Biochemist: The target is bacterial small ribosomal subunit protein bS20: MPLHGSAAKRHRQSEKRRLRNKMVKTRVRSSTRRFLEFVDEKAGEEAQNQYREVSSLLDRAVSKGVLHKNTAARKKRRLHKMLVSLR

The starting binder is a nanobody, numbered sequentially along its chain: QVQLVESGGGSVQAGGSLRLSCVASGDTLIVFRMGWFRQAPGKEREGVAALRTARGRTYYADSVKGRFTVSLDNAKNTVYLQMNSLKPEDTALYYCAASNNVSDNDLDPENYEYWGQGTQVTVSA

Structure prediction before any mutation:
């Protein structure tokens, strides 16, 4: 018997959640790196657009329980400071 | 909220090599740049090498070009300074630093907000 009801369901749901959390974190990381690339290039408009995307991804990560709201707020503030210094 | 801890300092004869390490913790993913600075007795702190984290651009003081290499290992949150062909003039306390300041001078210590405690490098003639 390869599967038992509640134990097999918990394993599948735990693995699905682990993969989703990894994908969410990876998307936040790559979007943040892209923002930093625009900052490095002094590309203010592109950096501003990318900041909006990072900010949205951070908010979604909080909704999904992947990040704490205080962690997301701190990251937004730090990225925003960089954006402001380009203007 | 970025903490920096240096290691790898020590004594070496001229012509020798050392590798400094700086382990970063905290919000390291949003650090714009990292750098190595040094201060010899009676001198002001000076920039040695720096790296911008997004694309890995590097910057070196003229006095160390071709001898020193800065690199970053994102998996370990560690920045390295490989120091080859060391000279007695390289004797100093070496500091790791990090910044979210986006001004252009990557080797200016005034542009860095986070600092380690320093590790001593001594090069005998």
């Amino acid at each position: 018997m390869p599967l038992h009801g509640s134990a097999a369901k918990r394993h599948r749901q735990s693995e699905k959640r682990r993969l989703r959390n990894k994908m969410v974190k990876t998307r936040v990381r790559s979007s943040t790196r892209r923002f930093l690339e625009f900052v490095d290039e002094k590309a203010g408009e592109e950096a501003q657009n990318q900041y909006r995307e990072v900010s949205s991804l951070l908010d979604r990560a909080v909704s999904k329980g992947v990040l704490h709201k205080n962690t997301a707020a701190r990251k937004k503030r730090r990225l925003h400071k960089m954006l402001v210094s380009l203007r | 909220q970025v903490q920096l801890v240096e290691s790898g300092g020590g004594s070496v004869q001229a012509g020798g090599s050392l590798r400094l390490s700086c382990v970063a913790s905290g919000d390291t993913l949003i650090v714009f740049r990292m750098g190595w600075f040094r201060q010899a007795p009676g001198k002001e702190r000076e920039g040695v090498a720096a790296l911008r984290t997004a694309r890995g651009r590097t910057y070196y003081a003229d006095s160390v070009k071709g001898r020193f290499t800065v690199s970053l290992d994102n998996a370990k949150n560690t920045v390295y300074l490989q120091m080859n062909s060391l000279k007695p003039e390289d004797t100093a306390l070496y500091y790791c630093a990090a910044s979210n300041n986006v001004s252009d001078n990557d080797l200016d210590p005034e542009n860095y907000e986070y600092w380690g405690q320093g590790t001593q490098v001594t090069v005998s003639a």

How does it sit?

Structural biologist: All structures and outcomes here are computed predictions, not measurements. The site is mostly helical. In CDR1, binder D27 pairs with target R74, K75 and R78, while binder L29, I30 and F32 provide packing. CDR2 arginines R52, R55 and R57 meet the target's acidic E37, D40 and E41. CDR3 touches target V39, M82 and S85, and its D104 pairs with target K42.

Biochemist: Is N100->E bad news for binding?

Structural biologist: No, predicted binding rises, making this the running best. The CDR3 asparagine only rests against target M82. Glutamate keeps that contact and adds a salt bridge to target R78, which probably outweighs binder D27 losing target R74.

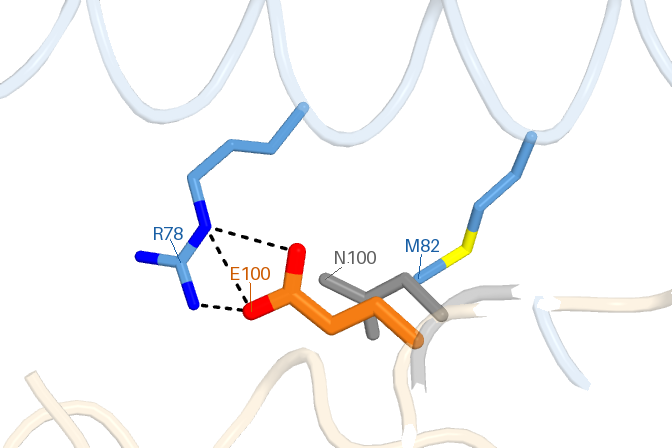
N100->E beside target R78 and M82, with the old side chain gray, the new one orange and target residues blue. The close-ups each come from a single predicted structure, whose polar contacts are dashed; a bond that most other predictions lack is treated as absent in the text.

Biochemist: Predict the consequence of R52->N for target engagement.

Structural biologist: Probably far weaker engagement. The CDR2 arginine forms a salt bridge with target D40, which short, neutral asparagine cannot replace. The variant has no reliable modelled pose, so that explanation is tentative.

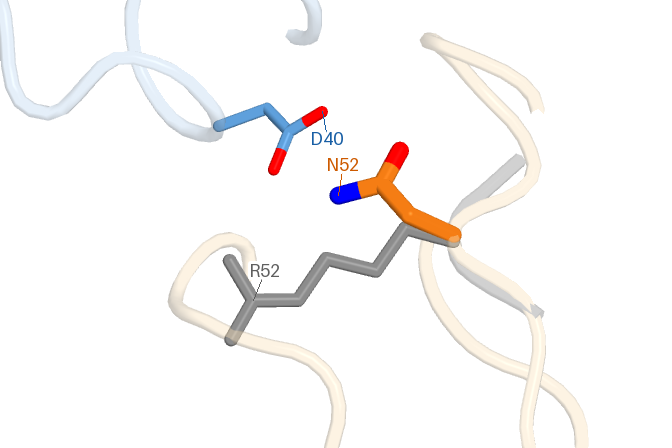
R52->N near target D40, with the variant overlaid on the earlier design's pose.

Biochemist: Does I30->E help or hurt?

Structural biologist: It helps in the prediction and is carried forward. Like isoleucine, glutamate lies against target R78 and L79, but it adds salt bridges to target K75 and R78, so charge seems to suit this basic patch. Binder D27 trades target K75 for R74.

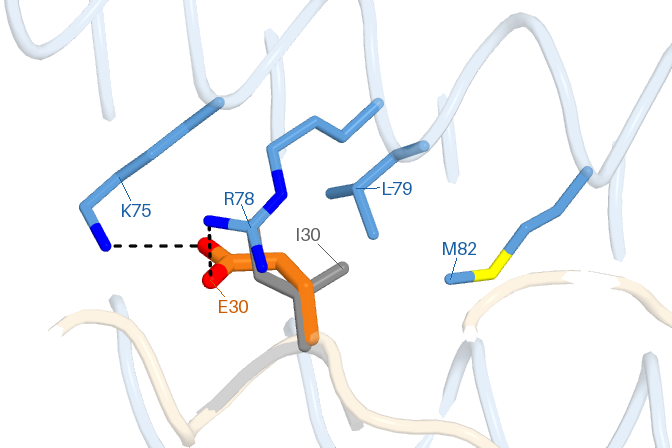
I30->E with target K75, R78, L79 and M82.

Biochemist: What's the binding verdict on S99->G + E100->Y?

Structural biologist: Favorable: stronger predicted binding, and both join the running best. Neither residue at binder position 99 touches the target consistently. Tyrosine replaces glutamate's salt bridge to target R78 with a hydrogen bond, still lying against R78 and M82. This trial cannot divide the credit between the mutations.

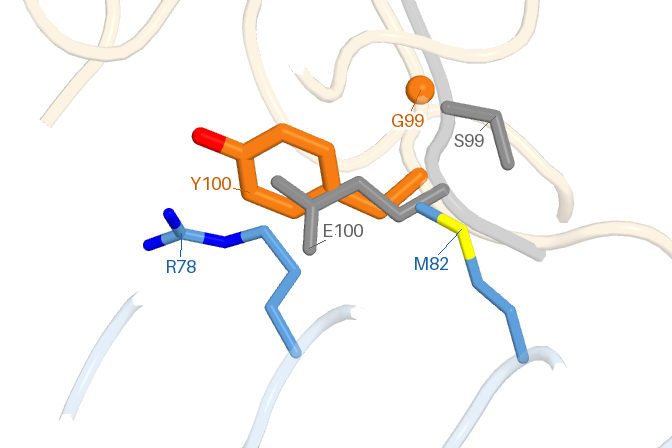
S99->G + E100->Y with target R78 and M82.

Biochemist: How would T53->W change the binder's engagement?

Structural biologist: It weakens modelled engagement. The CDR2 threonine makes a backbone hydrogen bond with target R33, whereas tryptophan finds no lasting contact. Its bulk may disturb the loop's fit.

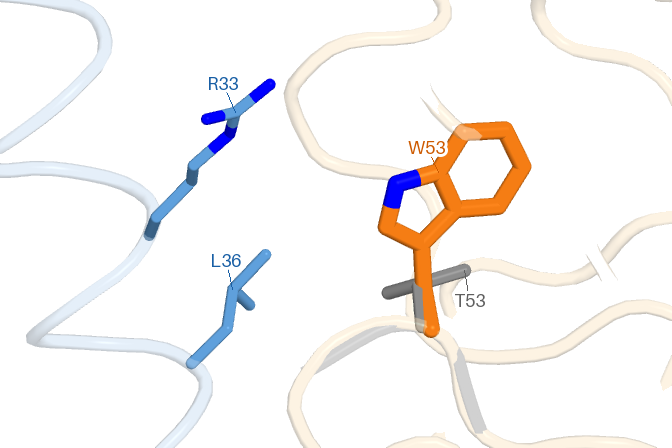
T53->W near target R33 and L36.

Biochemist: Were the binder to carry F32->Y + Y100->M, how would it fare?

Structural biologist: Likely worse than the running best. Tyrosine at binder position 32 keeps phenylalanine's contacts with target V39 and D40 and adds a hydrogen bond to D40. Methionine still touches target R78 and M82 but loses the hydrogen bond to R78. Either mutation could be responsible.

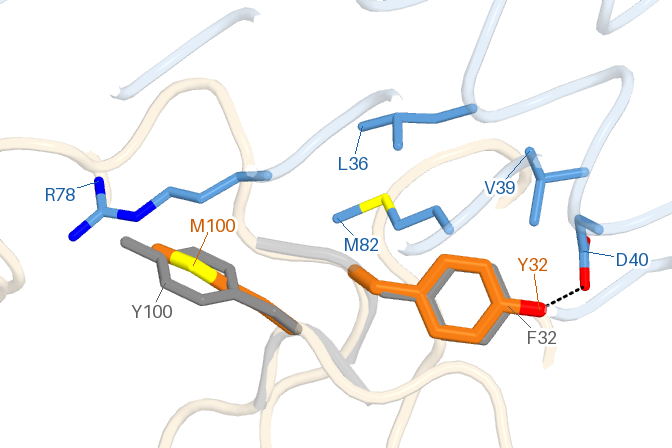
F32->Y + Y100->M with target L36, V39, D40, R78 and M82.

Biochemist: Is F32->L + T53->S bad news?

Structural biologist: Yes, predicted binding suffers badly. Leucine keeps target V39 but loses D40, and serine only grazes target R33 and L36, without threonine's backbone hydrogen bond. Binder R57 also loses its bridge to target D40. The two smaller side chains may jointly loosen this region.

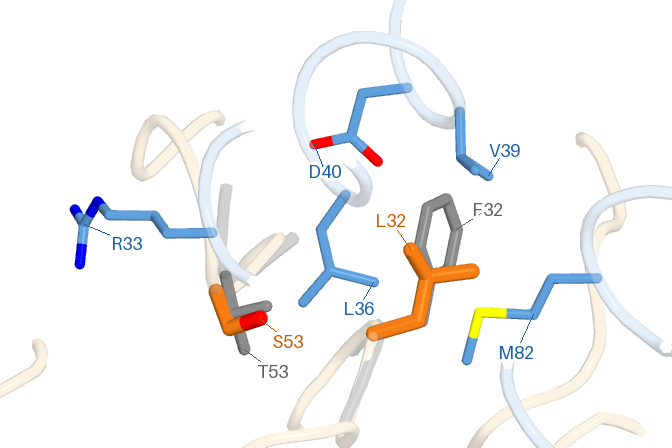
F32->L + T53->S with target R33, L36, V39, D40 and M82.

Biochemist: What do you predict for D27->E?

Structural biologist: Probably much weaker engagement. Aspartate bridges target R74 and R78, while glutamate holds only R74. Binder L29 also leaves target R29 and T32, and binder E30 loses its packing against target R78. The charge is unchanged, so the extra length presumably displaces CDR1.

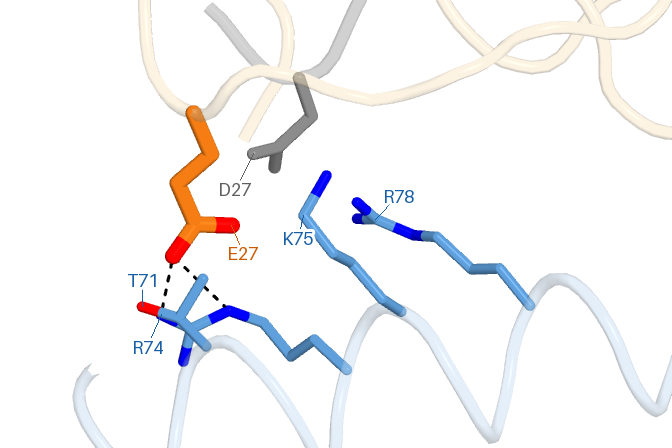
D27->E with target T71, R74, K75 and R78.

Biochemist: Does F32->S help or hurt?

Structural biologist: It's predicted to hurt. Serine gives up the ring's contacts with target V39 and D40 and merely brushes target L36 and M82. Binder R57 loses target D40, and binder Y100 loses target M82, suggesting that the ring supports neighboring contacts.

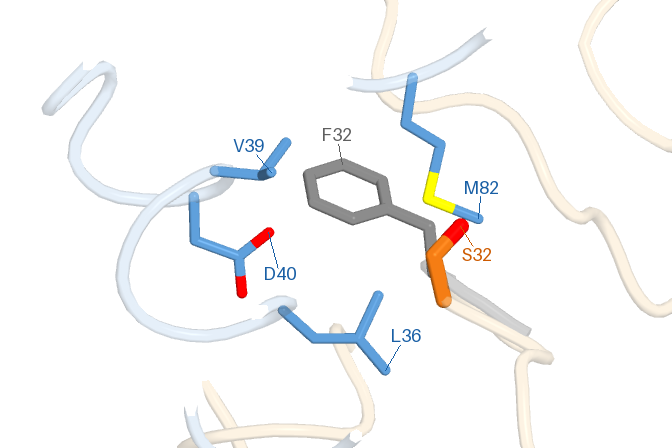
F32->S with target L36, V39, D40 and M82.

Biochemist: What's the verdict on F32->W + R55->Y?

Structural biologist: Unfavorable: weaker predicted binding. Tryptophan keeps target V39 and D40 and adds L36. Tyrosine lies along target E37, D40 and E41, but offers a hydrogen bond to E41 in place of arginine's salt bridges to E37 and E41. Lost charge is a plausible cause, though neither mutation is isolated.

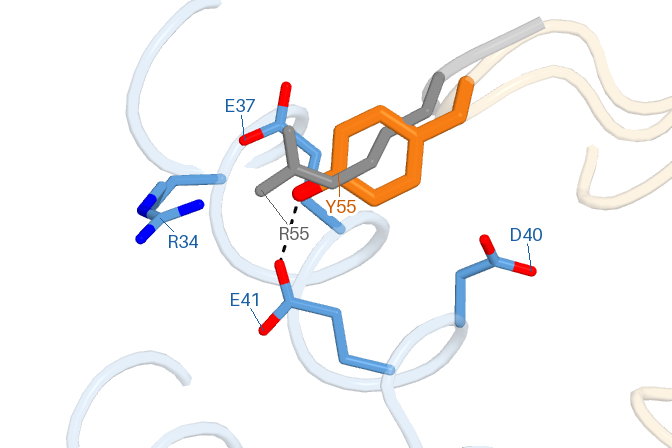
R55->Y, one of the paired mutations, with target R34, E37, D40 and E41.

Biochemist: How would R55->Q change engagement?

Structural biologist: It weakens it sharply in the model. The salt bridges to target E37 and E41 disappear, and glutamine hardly reaches target L36, E37 or D40. This acidic stretch apparently needs a long, positive partner.

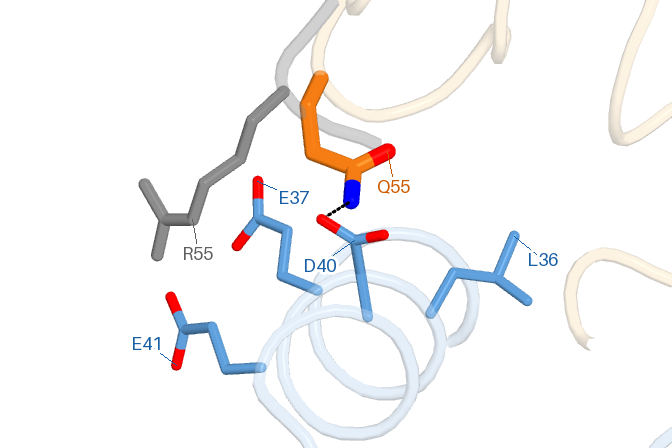
R55->Q with target L36, E37, D40 and E41.

Biochemist: How would a binder carrying Y100->W fare?

Structural biologist: Likely worse than the running best. Tryptophan settles against target K81 and M82, abandoning tyrosine's packing and hydrogen bond with R78. Binder E30 also loses its packing against that arginine. The larger ring seems a poorer fit there.

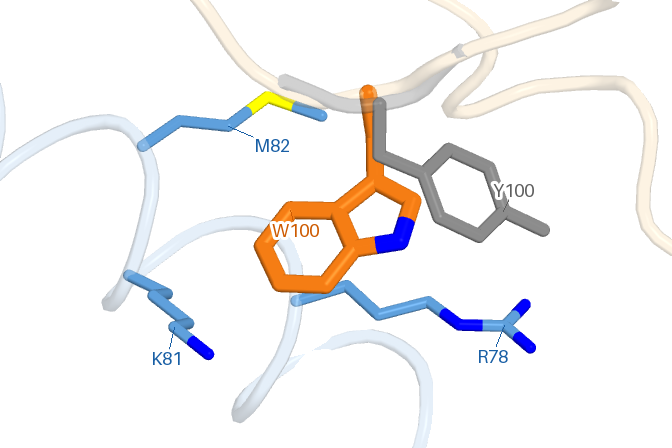
Y100->W with target R78, K81 and M82.

Biochemist: Is Y100->D bad news for binding?

Structural biologist: Yes, predicted binding falls. Aspartate keeps target M82 and forms a salt bridge with target R78, but lacks tyrosine's packing along that arginine. Binder D27 loses its own bridge to R78, keeping a backbone hydrogen bond instead. The acidic residues may be competing for one partner.

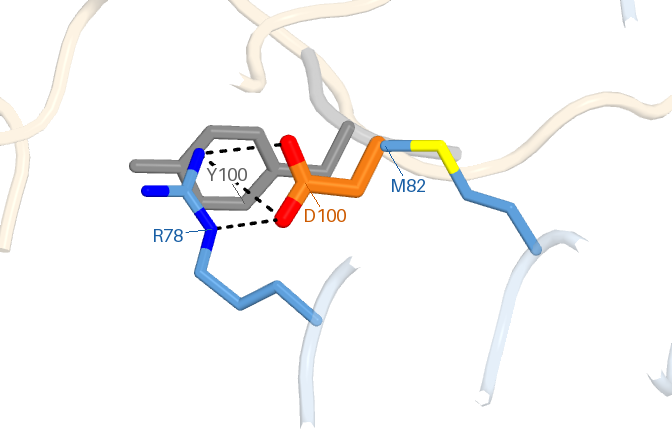
Y100->D with target R78 and M82.

Biochemist: Predict the consequence of Y100->L.

Structural biologist: Probably weaker engagement. Leucine keeps the contacts with target R78 and M82 but cannot hydrogen-bond to R78. Tyrosine's advantage may lie in combining a flat ring with a polar tip.

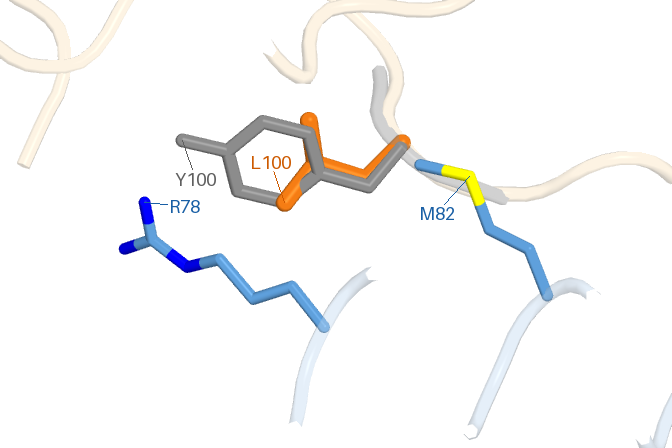
Y100->L with target R78 and M82.

Biochemist: Does E30->Y + D104->Q help or hurt?

Structural biologist: It hurts greatly, by prediction. Tyrosine rests against target T32 and L79, forfeiting glutamate's bridges to K75 and R78. In CDR3, glutamine scarcely meets target K42, which aspartate held by a salt bridge. Both remove a complementary charge, and their shares cannot be separated.

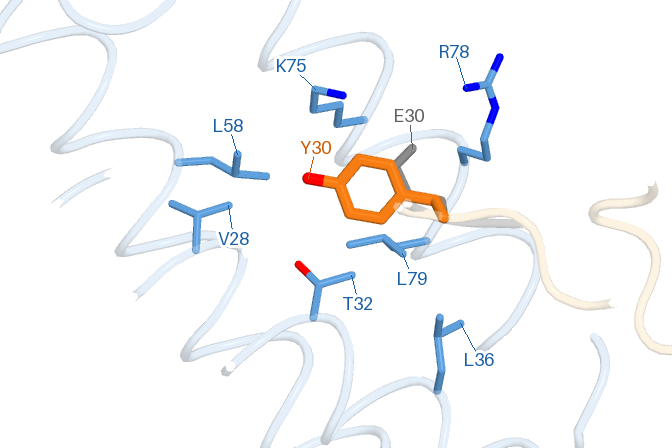
E30->Y, one of the paired mutations, with target residues including T32, K75, R78 and L79.

Biochemist: And the verdict on E30->L?

Structural biologist: Unfavorable: weaker expected binding. Leucine preserves the packing against target K75, R78 and L79 but loses the salt bridges, and binder D27 picking up K75 evidently does not compensate. As with the original isoleucine, a hydrophobic side chain seems insufficient.

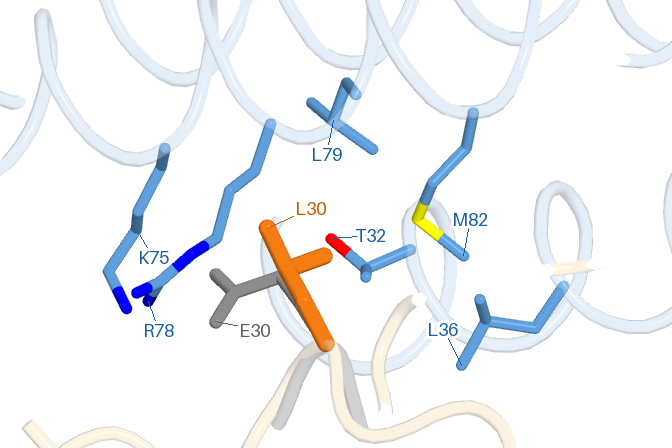
E30->L with target residues including K75, R78 and L79.

Biochemist: How would A54->K change engagement?

Structural biologist: It greatly weakens predicted engagement. Alanine nestles against target L36 and E37, whereas lysine keeps only L36. Binder R55 loses its bridge to target E37, and binder R57 its bridge to target D40. Despite the nearby acids, lysine probably crowds CDR2.

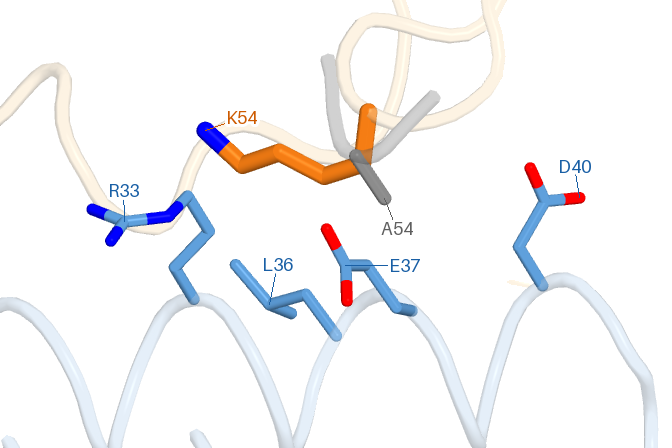
A54->K with target R33, L36, E37 and D40.

Biochemist: Were the binder to carry F32->N, how would it fare?

Structural biologist: Likely far worse than the running best. Asparagine touches target L36 and M82 instead of V39 and D40. Elsewhere in CDR1, D27 loses target R78, L29 loses target T32, and E30 loses target L79, although some new contacts form. A small polar residue seems unable to keep this loop seated.

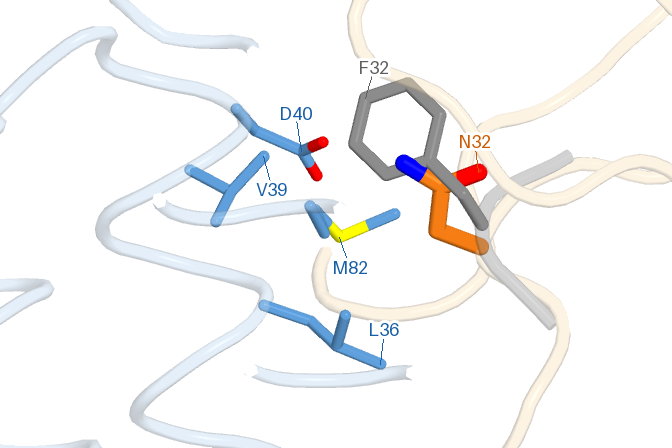
F32->N with target L36, V39, D40 and M82.

Biochemist: Which design comes out best overall?

Structural biologist: The one carrying I30->E + S99->G + N100->Y. It is predicted to bind far better than the start, with a confidently modelled interface: QVQLVESGGGSVQAGGSLRLSCVASGDTLEVFRMGWFRQAPGKEREGVAALRTARGRTYYADSVKGRFTVSLDNAKNTVYLQMNSLKPEDTALYYCAAGYNVSDNDLDPENYEYWGQGTQVTVSA

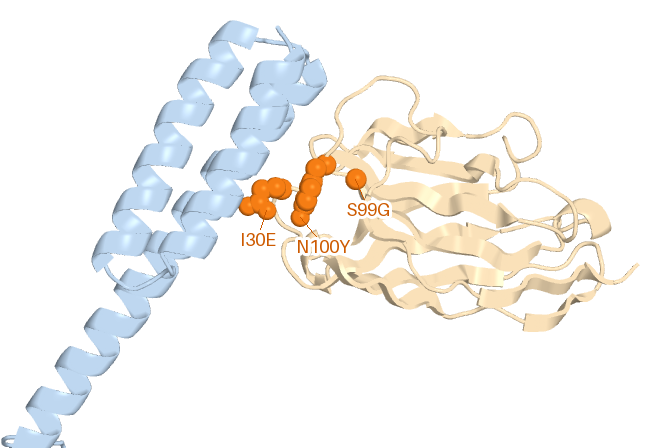
The final complex, with the target pale blue, the binder pale orange and side chains that differ from the start as orange spheres.

Biochemist: So what does this target want from a binder?

Structural biologist: The predictions favor matching its two oppositely charged patches. Against target R74, K75 and R78, they favor a short aspartate at binder position 27 and glutamate at 30. Against target E37, D40 and E41, they favor arginines at binder positions 52 and 55, with small A54 and T53 between them. Binder F32 covers target V39 and D40, and binder Y100 both lies against and hydrogen-bonds to target R78 while touching M82.

Binder L29, R57, V102 and D104 also contribute contacts, but none is varied alone, and neither is G99. The predictions argue against removing the paired charges, lengthening binder position 27, adding bulk at 53 or 54, putting small polar residues at 32, or settling for only packing or only charge at 100.